# Nanobody mutations at a thioredoxin interface

The target is thioredoxin from Myxococcota: MASELVKTVTDQTFDAEVLKSDVPVLLDFTATWCGPCKALSPIVDKIAKGYAGRLKVAKLDIDDSPQTPASLQIRGVPTVILFKGGREVGRSVGLAPESKLVAMFEAHLG

The starting nanobody, numbered sequentially along the chain: EVQLVESGGGLVQAGGSLRLSCVASGITGDLISMAWYRQPPGNERDWVATISIKRAHYADSVKGRFTVSRDNAKNTLYLQMNSLEPEDTATYYCWDWQRQIWGQGTLVTVSS

The two are predicted to dock like this:
């Protein structure tokens, strides 16, 4: 259920789905071989479910879409970036608890 | 202790070719997700190419000229650079995504 709410974004769709989004976007940069990314996934799914309609939650696989993480100077996974109004407004590097991610984006909802 | 060591850099005239190597030591298992970056003088480190299990991807500025490859029997990542231009002058670094480590860098200078 929550995974259906987490959209897949690629290098090809990043501009339209993230930068031109009408609501804030929480973008999870991930990889299939990344253990901490797997641990973060249920937290991101829960956020997507709990904030549906106020926050767009998406994921991007850095192996399938390496241009976007390079342009954002991402050097590790997981990395979660908050976008609002076409701009990065927050960044969380590494595995983080739900409360840290919520603290990052909650002030930007609305 | 895992280390990445690049080699193969040097001075080359425009239009020339170089092959860079990045040897990983102290690893267990295969190289999986690896990348080449470059840092032109006075600039930030820019992405050049990524090789994963599935495929290789290239920055637009190097497509058709550069080829990334991997030899897991030798724990080595390669970057074949053809049709070099002065704008390719940079220190080239390999990056291991899984282990989150950089190599020391190897300098490539392309003269006109």
């Amino acid at each position: 259920m929550a995974s259906e709410l987490v959209k897949t974004v690629t290098d090809q769709t990043f501009d339209a789905e993230v930068l031109k989004s009408d609501v804030p976007v929480l973008l999870d940069f991930t990889a299939t071989w990344c253990g901490p990314c797997k641990a973060l996934s249920p937290i991101v799914d829960k956020i997507a479910k709990g904030y549906a309609g106020r926050l767009k939650v998406a994921k991007l696989d850095i192996d399938d879409s390496p241009q976007t993480p390079a342009s954002l100077q991402i050097r590790g996974v997981p990395t979660v970036i908050l976008f609002k109004g076409g701009r990065e407004v927050g960044r969380s590097v590494g595995l983080a608890p739900e409360s840290k991610l919520v603290a990052m984006f909650e002030a930007h909802l609305g | 202790e895992v280390q990445l060591v690049e080699s193969g850099g040097g001075l080359v005239q425009a239009g020339g070719s170089l092959r860079l190597s990045c040897v990983a030591s102290g690893i267990t298992g295969d190289l999986i997700s690896m990348a080449w970056y470059r840092q032109p003088p006075g600039n930030e480190r820019d992405w050049v190419a990524t090789i994963s299990i599935k495929r290789a991807h290239y920055a637009d500025s190097v497509k058709g000229r550069f080829t990334v490859s991997r030899d897991n029997a030798k724990n080595t990542l390669y970057l074949q650079m053809n049709s070099l231009e002065p704008e390719d002058t940079a220190t080239y670094y390999c990056w291991d995504w899984q282990r989150q480590i950089w190599g020391q860098g190897t300098l490539v200078t392309v003269s006109s």

All structures and binding effects here are computational predictions that still need testing at the bench.

## Round 1: I32Y+S33V

In the nanobody's CDR1, Ile32 and Ser33 both touch target Trp33, and the serine also hydrogen-bonds to target Asp63. The variant scores far below the baseline, which is the starting design. No reliable pose emerges. Valine cannot make that hydrogen bond, although the bulky tyrosine could also be responsible.

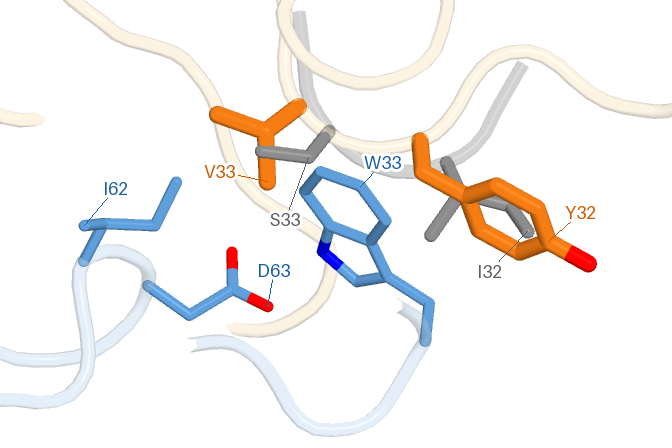
I32Y+S33V beside target Trp33 and Asp63, with old side chains gray, new ones orange and target residues blue. Throughout, dashed lines are the polar contacts of just the one model drawn; the text follows the consensus of the predictions, so the two can differ.

## Round 2: T50G+S52Q

In CDR2, Thr50 rests against target Pro66 and Ser52 against target Asp63. This pair is predicted to impair binding severely and leaves the docking uncertain. Glycine may give up useful packing, or glutamine may be too long.

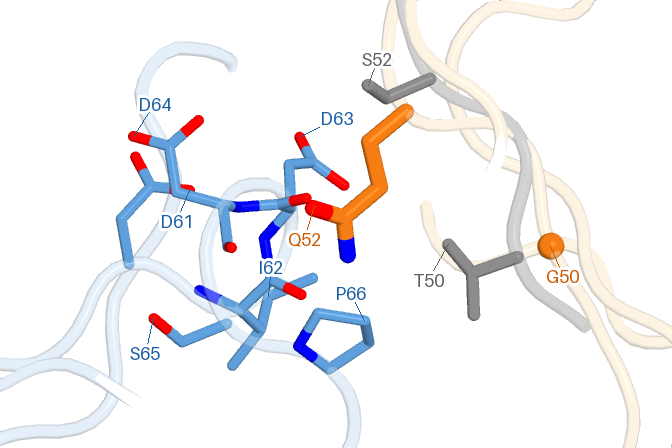
T50G+S52Q overlaid on the baseline pose, near target Asp63 and Pro66.

## Round 3: S33K+K54Q

Binder Ser33 hydrogen-bonds to target Asp63, while Lys54 in CDR2 forms a salt bridge with target Asp64. The result is a much poorer predicted binder, with no dependable placement. Neutral glutamine cannot keep the salt bridge, and lysine may not fit the serine's space.

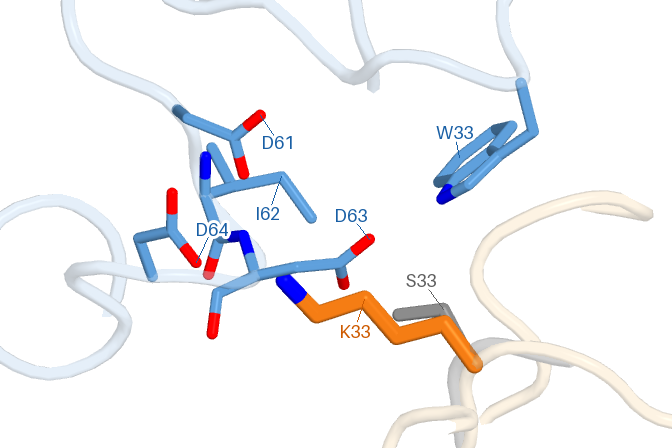
S33K overlaid on the baseline pose, near target Trp33 and Asp63.

## Round 4: S33R+W97L

Besides Ser33, this round replaces CDR3's Trp97, which spans target Trp33, Ile62, Ile74, Arg75 and Gly76. It scores far below the baseline and cannot be docked convincingly. Leucine probably covers too little of that patch, but arginine adds considerable bulk at position 33, so the blame cannot be assigned.

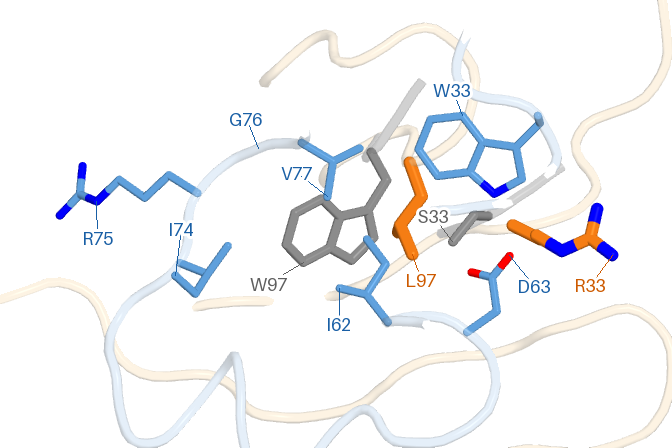
S33R+W97L with target Trp33, Ile62, Asp63 and Ile74 through Val77.

## Round 5: S33G

Here only the side chain of binder Ser33, which meets target Trp33 and Asp63, is removed. Binding is predicted to be badly impaired, and the pose becomes unreliable. Glycine cannot crowd anything, so the serine itself seems to matter, probably through its hydroxyl, though a floppier backbone could contribute.

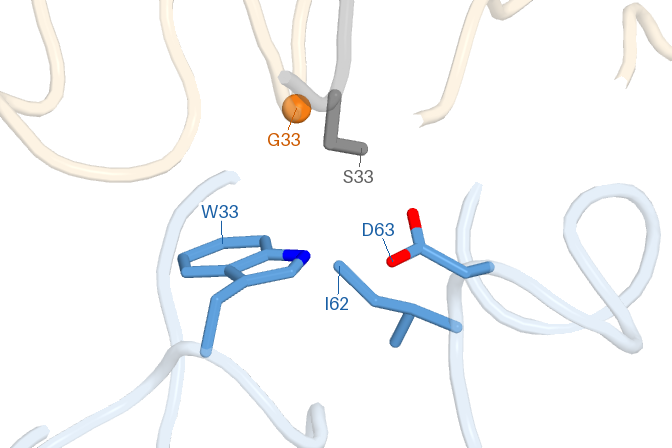
S33G near target Trp33, Ile62 and Asp63.

## Round 6: I32F+Q98H

Ile32 in CDR1 and Gln98 in CDR3 both lean on target Trp33. The variant is a poorer predicted binder than the baseline. Both new rings still touch that tryptophan, and hydrogen bonds appear from binder Ser33 to target Trp33 and from binder Glu44 to target Gln73. These contacts do not explain the decline.

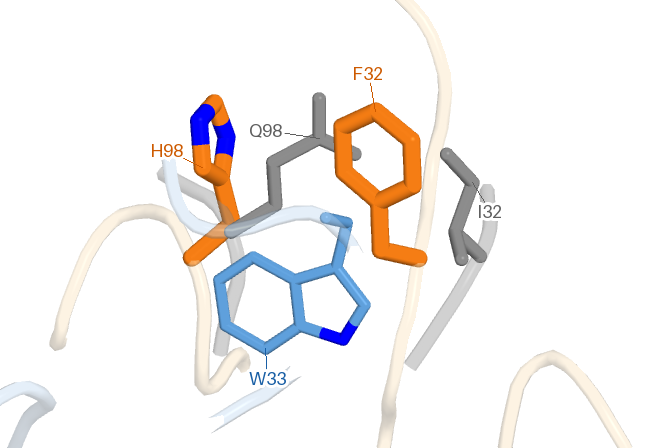
I32F+Q98H around target Trp33.

## Round 7: S33N+W95E

Binder Ser33 pairs with target Asp63, and Trp95 in CDR3 lies against target Arg75. The double mutant falls far below the baseline, without a trustworthy pose. Glutamate might seem a natural partner for arginine, but it gives up the ring's broad surface, and asparagine may not reproduce serine's hydrogen-bond geometry.

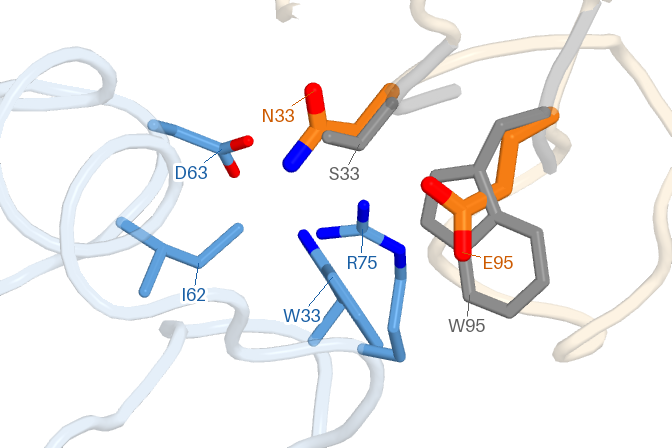
S33N+W95E overlaid on the baseline pose, near target Trp33, Asp63 and Arg75.

## Round 8: S52D+H57N

Binder Ser52 touches target Asp63. His57, also in CDR2, hydrogen-bonds to that aspartate's backbone and contacts target Pro66. These mutations are predicted to impair binding heavily, and no clear docking results. Placing an acid beside Asp63 plausibly causes repulsion, while asparagine offers less surface to the proline.

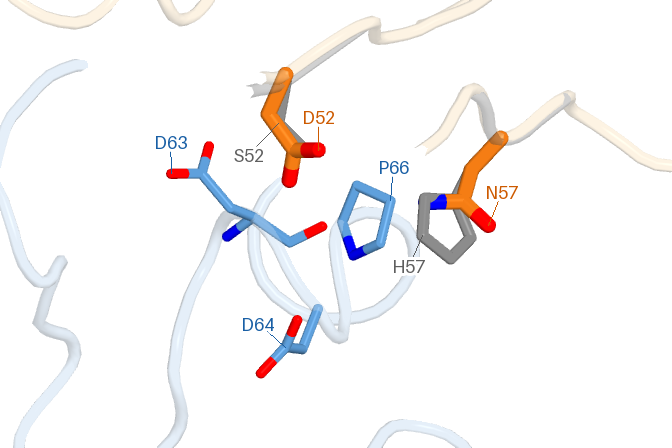
S52D+H57N overlaid on the baseline pose, near target Asp63, Asp64 and Pro66.

## Round 9: R55Y+Q98P

Arg55 in CDR2 makes no lasting contact with the target, whereas binder Gln98 touches target Trp33. The variant scores above the baseline and replaces it. Tyr55 lies across target Asp63 and Asp64, and Pro98 keeps the tryptophan contact. The added surface may help, as may proline's stiffening of CDR3, but their effects are not separated.

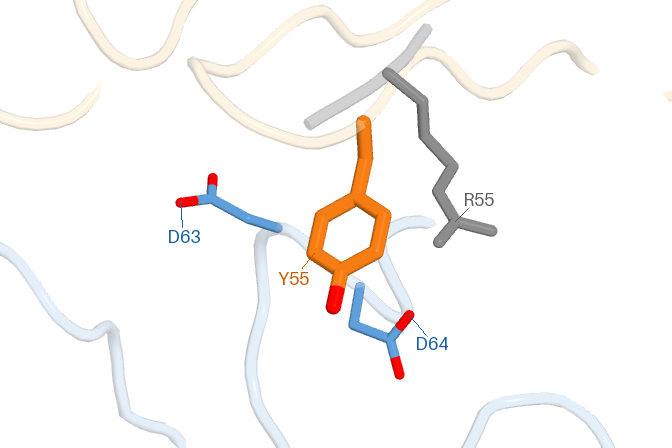
R55Y beside target Asp63 and Asp64.

## Round 10: H57K

In the new baseline, binder His57 hydrogen-bonds to the backbone of target Asp64 and touches both Asp64 and Pro66. Lysine gives a better predicted binder and is carried forward. It preserves all of those interactions and adds a salt bridge to Asp64. That is the likely gain, since lysine is reliably positive and histidine is mostly neutral.

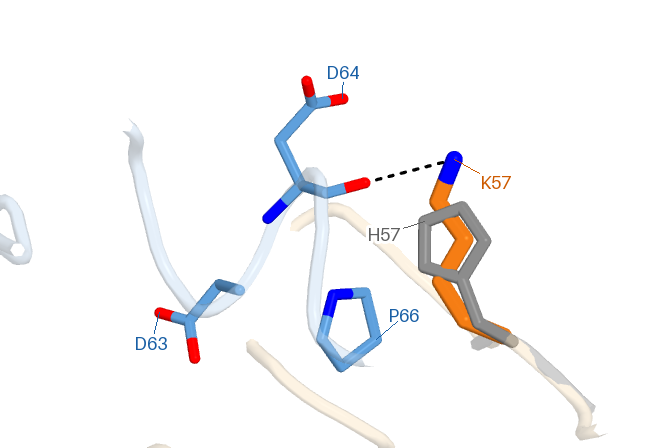
H57K with target Asp63, Asp64 and Pro66.

## Round 11: Y55R+W97Y

Binder Tyr55 covers target Asp63 and Asp64, and Trp97 fills the patch between target Trp33 and Gly76. Together, the mutations are predicted to impair binding greatly. The smaller Tyr97 loses target Ile74 and Gly76. Arg55 forms a salt bridge with Asp64, but binder Lys57 loses its own bridge and packing there. Either change could account for the drop.

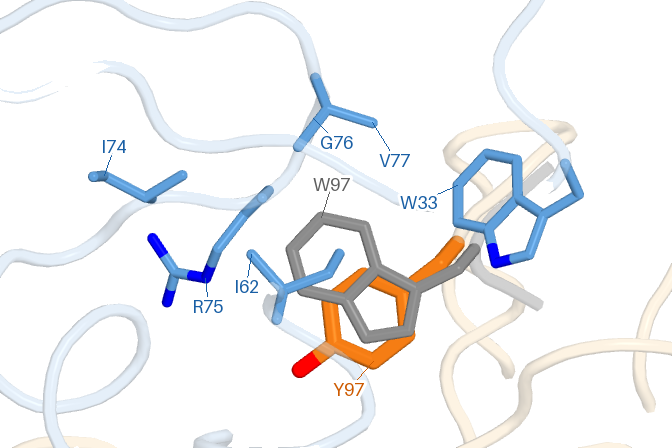
W97Y among target Trp33, Ile62, Ile74, Arg75 and Gly76.

## Round 12: L31I+T50S

Leu31 in CDR1 has no persistent target contact, and binder Thr50 meets target Pro66. The pair is predicted to improve binding and becomes the baseline. Ile31 stays off the target, while Ser50 still touches the proline. The contacts offer no explanation, though a subtle change in loop shape or fit is possible.

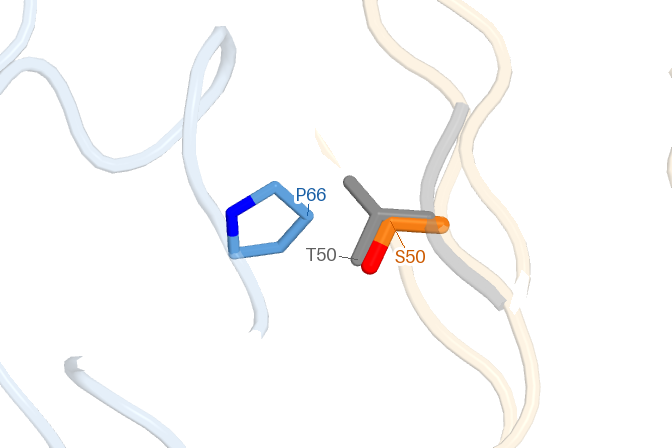
T50S next to target Pro66.

## Round 13: I32W+Y55R

Binder Ile32 contacts target Trp33, and Tyr55 sits over target Asp63 and Asp64. This variant scores well below the baseline, a large drop. The new Trp32 fails to engage the target, and Arg55 again bridges to Asp64 while Lys57 loses its bridge. The repetition suggests that the two positive side chains compete for one carboxylate, although Trp32 may add its own penalty.

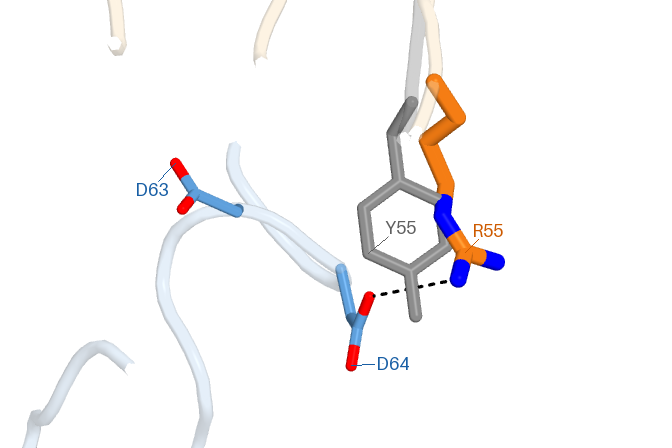
Y55R near target Asp63 and Asp64.

## Round 14: S52K

Binder Ser52 sits against target Asp63. With lysine there, the nanobody is a far poorer predicted binder. Lys52 gains a salt bridge to Asp63 and a hydrogen bond to target Thr32, and binder Gln100 picks up target Arg75. However, binder Tyr55 loses both aspartates and Lys57 loses its salt bridge. The longer side chain probably displaces its CDR2 neighbors, costing more than the new bonds repay.

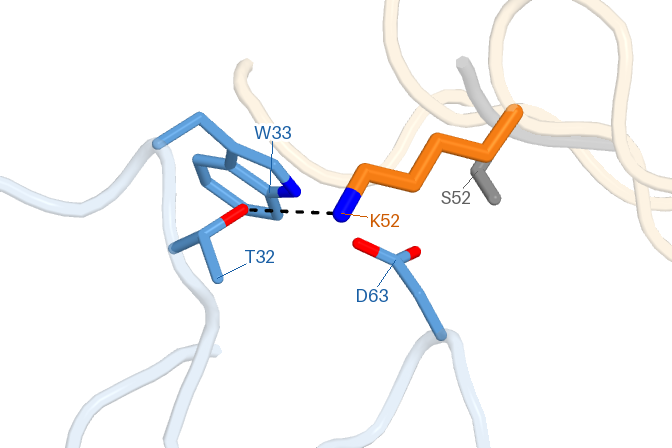
S52K with target Thr32, Trp33 and Asp63.

## Round 15: G29S+I32V

In CDR1, Gly29 has no regular contact with the target, and Ile32 touches target Trp33. The variant scores about level with the baseline, which is retained. Neither new residue holds a target contact, suggesting that Ile32's touch on the tryptophan contributes little.

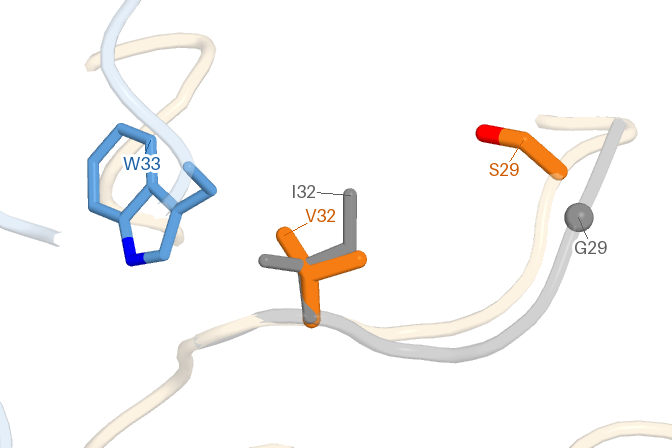
G29S+I32V with target Trp33.

## Round 16: W95N

Binder Trp95 lies along target Arg75. Asparagine is predicted to impair binding, so the tryptophan stays. The small amide no longer keeps contact with the target. An indole can offer arginine both a broad surface and cation–π attraction, and losing these is the likely cost.

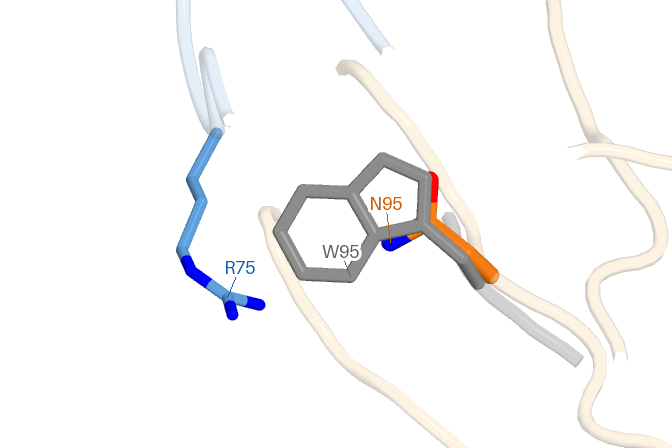
W95N beside target Arg75.

## Round 17: S50W+K57I

Binder Ser50 touches target Pro66, as does Lys57, which also bonds to the backbone and carboxylate of target Asp64. The outcome is a much poorer predicted binder. Trp50 reaches target Ile62, Pro66, Pro69 and Ala70, while Ile57 meets Pro66 and Gln67 but abandons Asp64.

Binder Arg45, Asp46 and Ser52 gain hydrogen bonds, yet framework Trp47 loses target Pro66 and Gln67, and Tyr55 loses target Asp63. The bulky ring may shift the whole nanobody, compounding the loss of the salt bridge.

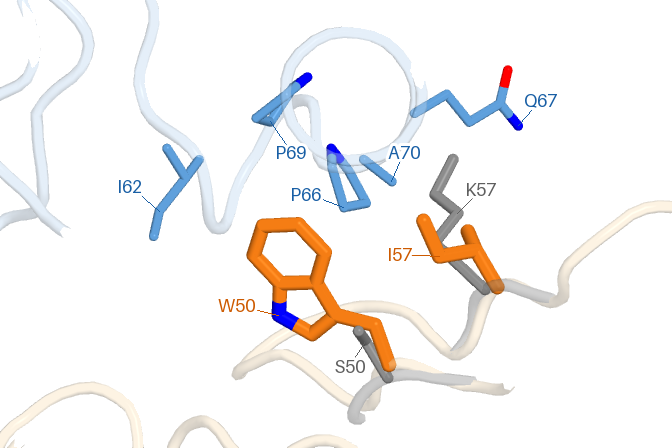
S50W+K57I with the baseline overlaid on the new pose, near target Ile62, Pro66, Gln67, Pro69 and Ala70.

## The resulting design

The best design is the round 12 baseline, carrying L31I+T50S+R55Y+H57K+Q98P: EVQLVESGGGLVQAGGSLRLSCVASGITGDIISMAWYRQPPGNERDWVASISIKYAKYADSVKGRFTVSRDNAKNTLYLQMNSLEPEDTATYYCWDWPRQIWGQGTLVTVSS

It is a far better predicted binder than the starting nanobody, and its interface is modelled with confidence.

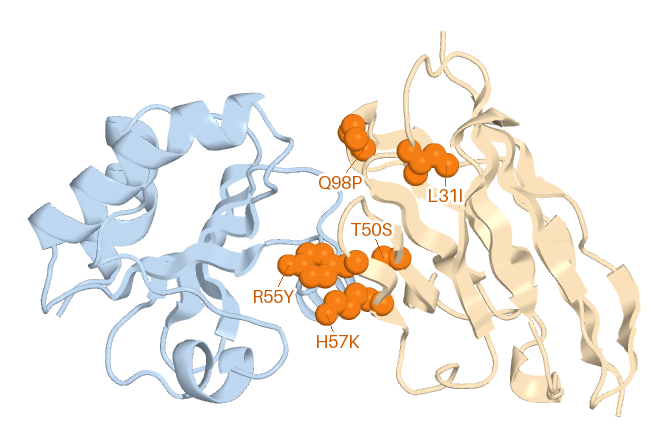
The final complex, with the target pale blue, the nanobody pale orange and side chains that differ from the start as orange spheres.

## What this target wants

At the target's acidic Asp63–Asp64 loop, the predictions favor small serines at binder positions 33 and 52, with Ser33 hydrogen-bonding to Asp63. They also favor Lys57 as the charged partner for Asp64, with Tyr55 alongside.

Large aromatic rings suit the neighboring surface: binder Trp97 across target Trp33, Ile62 and Ile74 through Gly76, and binder Trp95 and Trp102 against target Arg75. Binder Pro98 fits beside target Trp33. On the helical stretch from target Pro66 to Ala70, the preferred design uses framework Tyr37 and Trp47, with a compact Ser50.

The predictions argue against replacing either Ser33 or Ser52, or shrinking Trp95. Evidence from paired mutations also weighs against smaller residues at 97, aromatics at 32, tryptophan at 50, and arginine at 55 beside Lys57. Extra positive charge near the aspartates appears useful only when it leaves the surrounding contacts intact.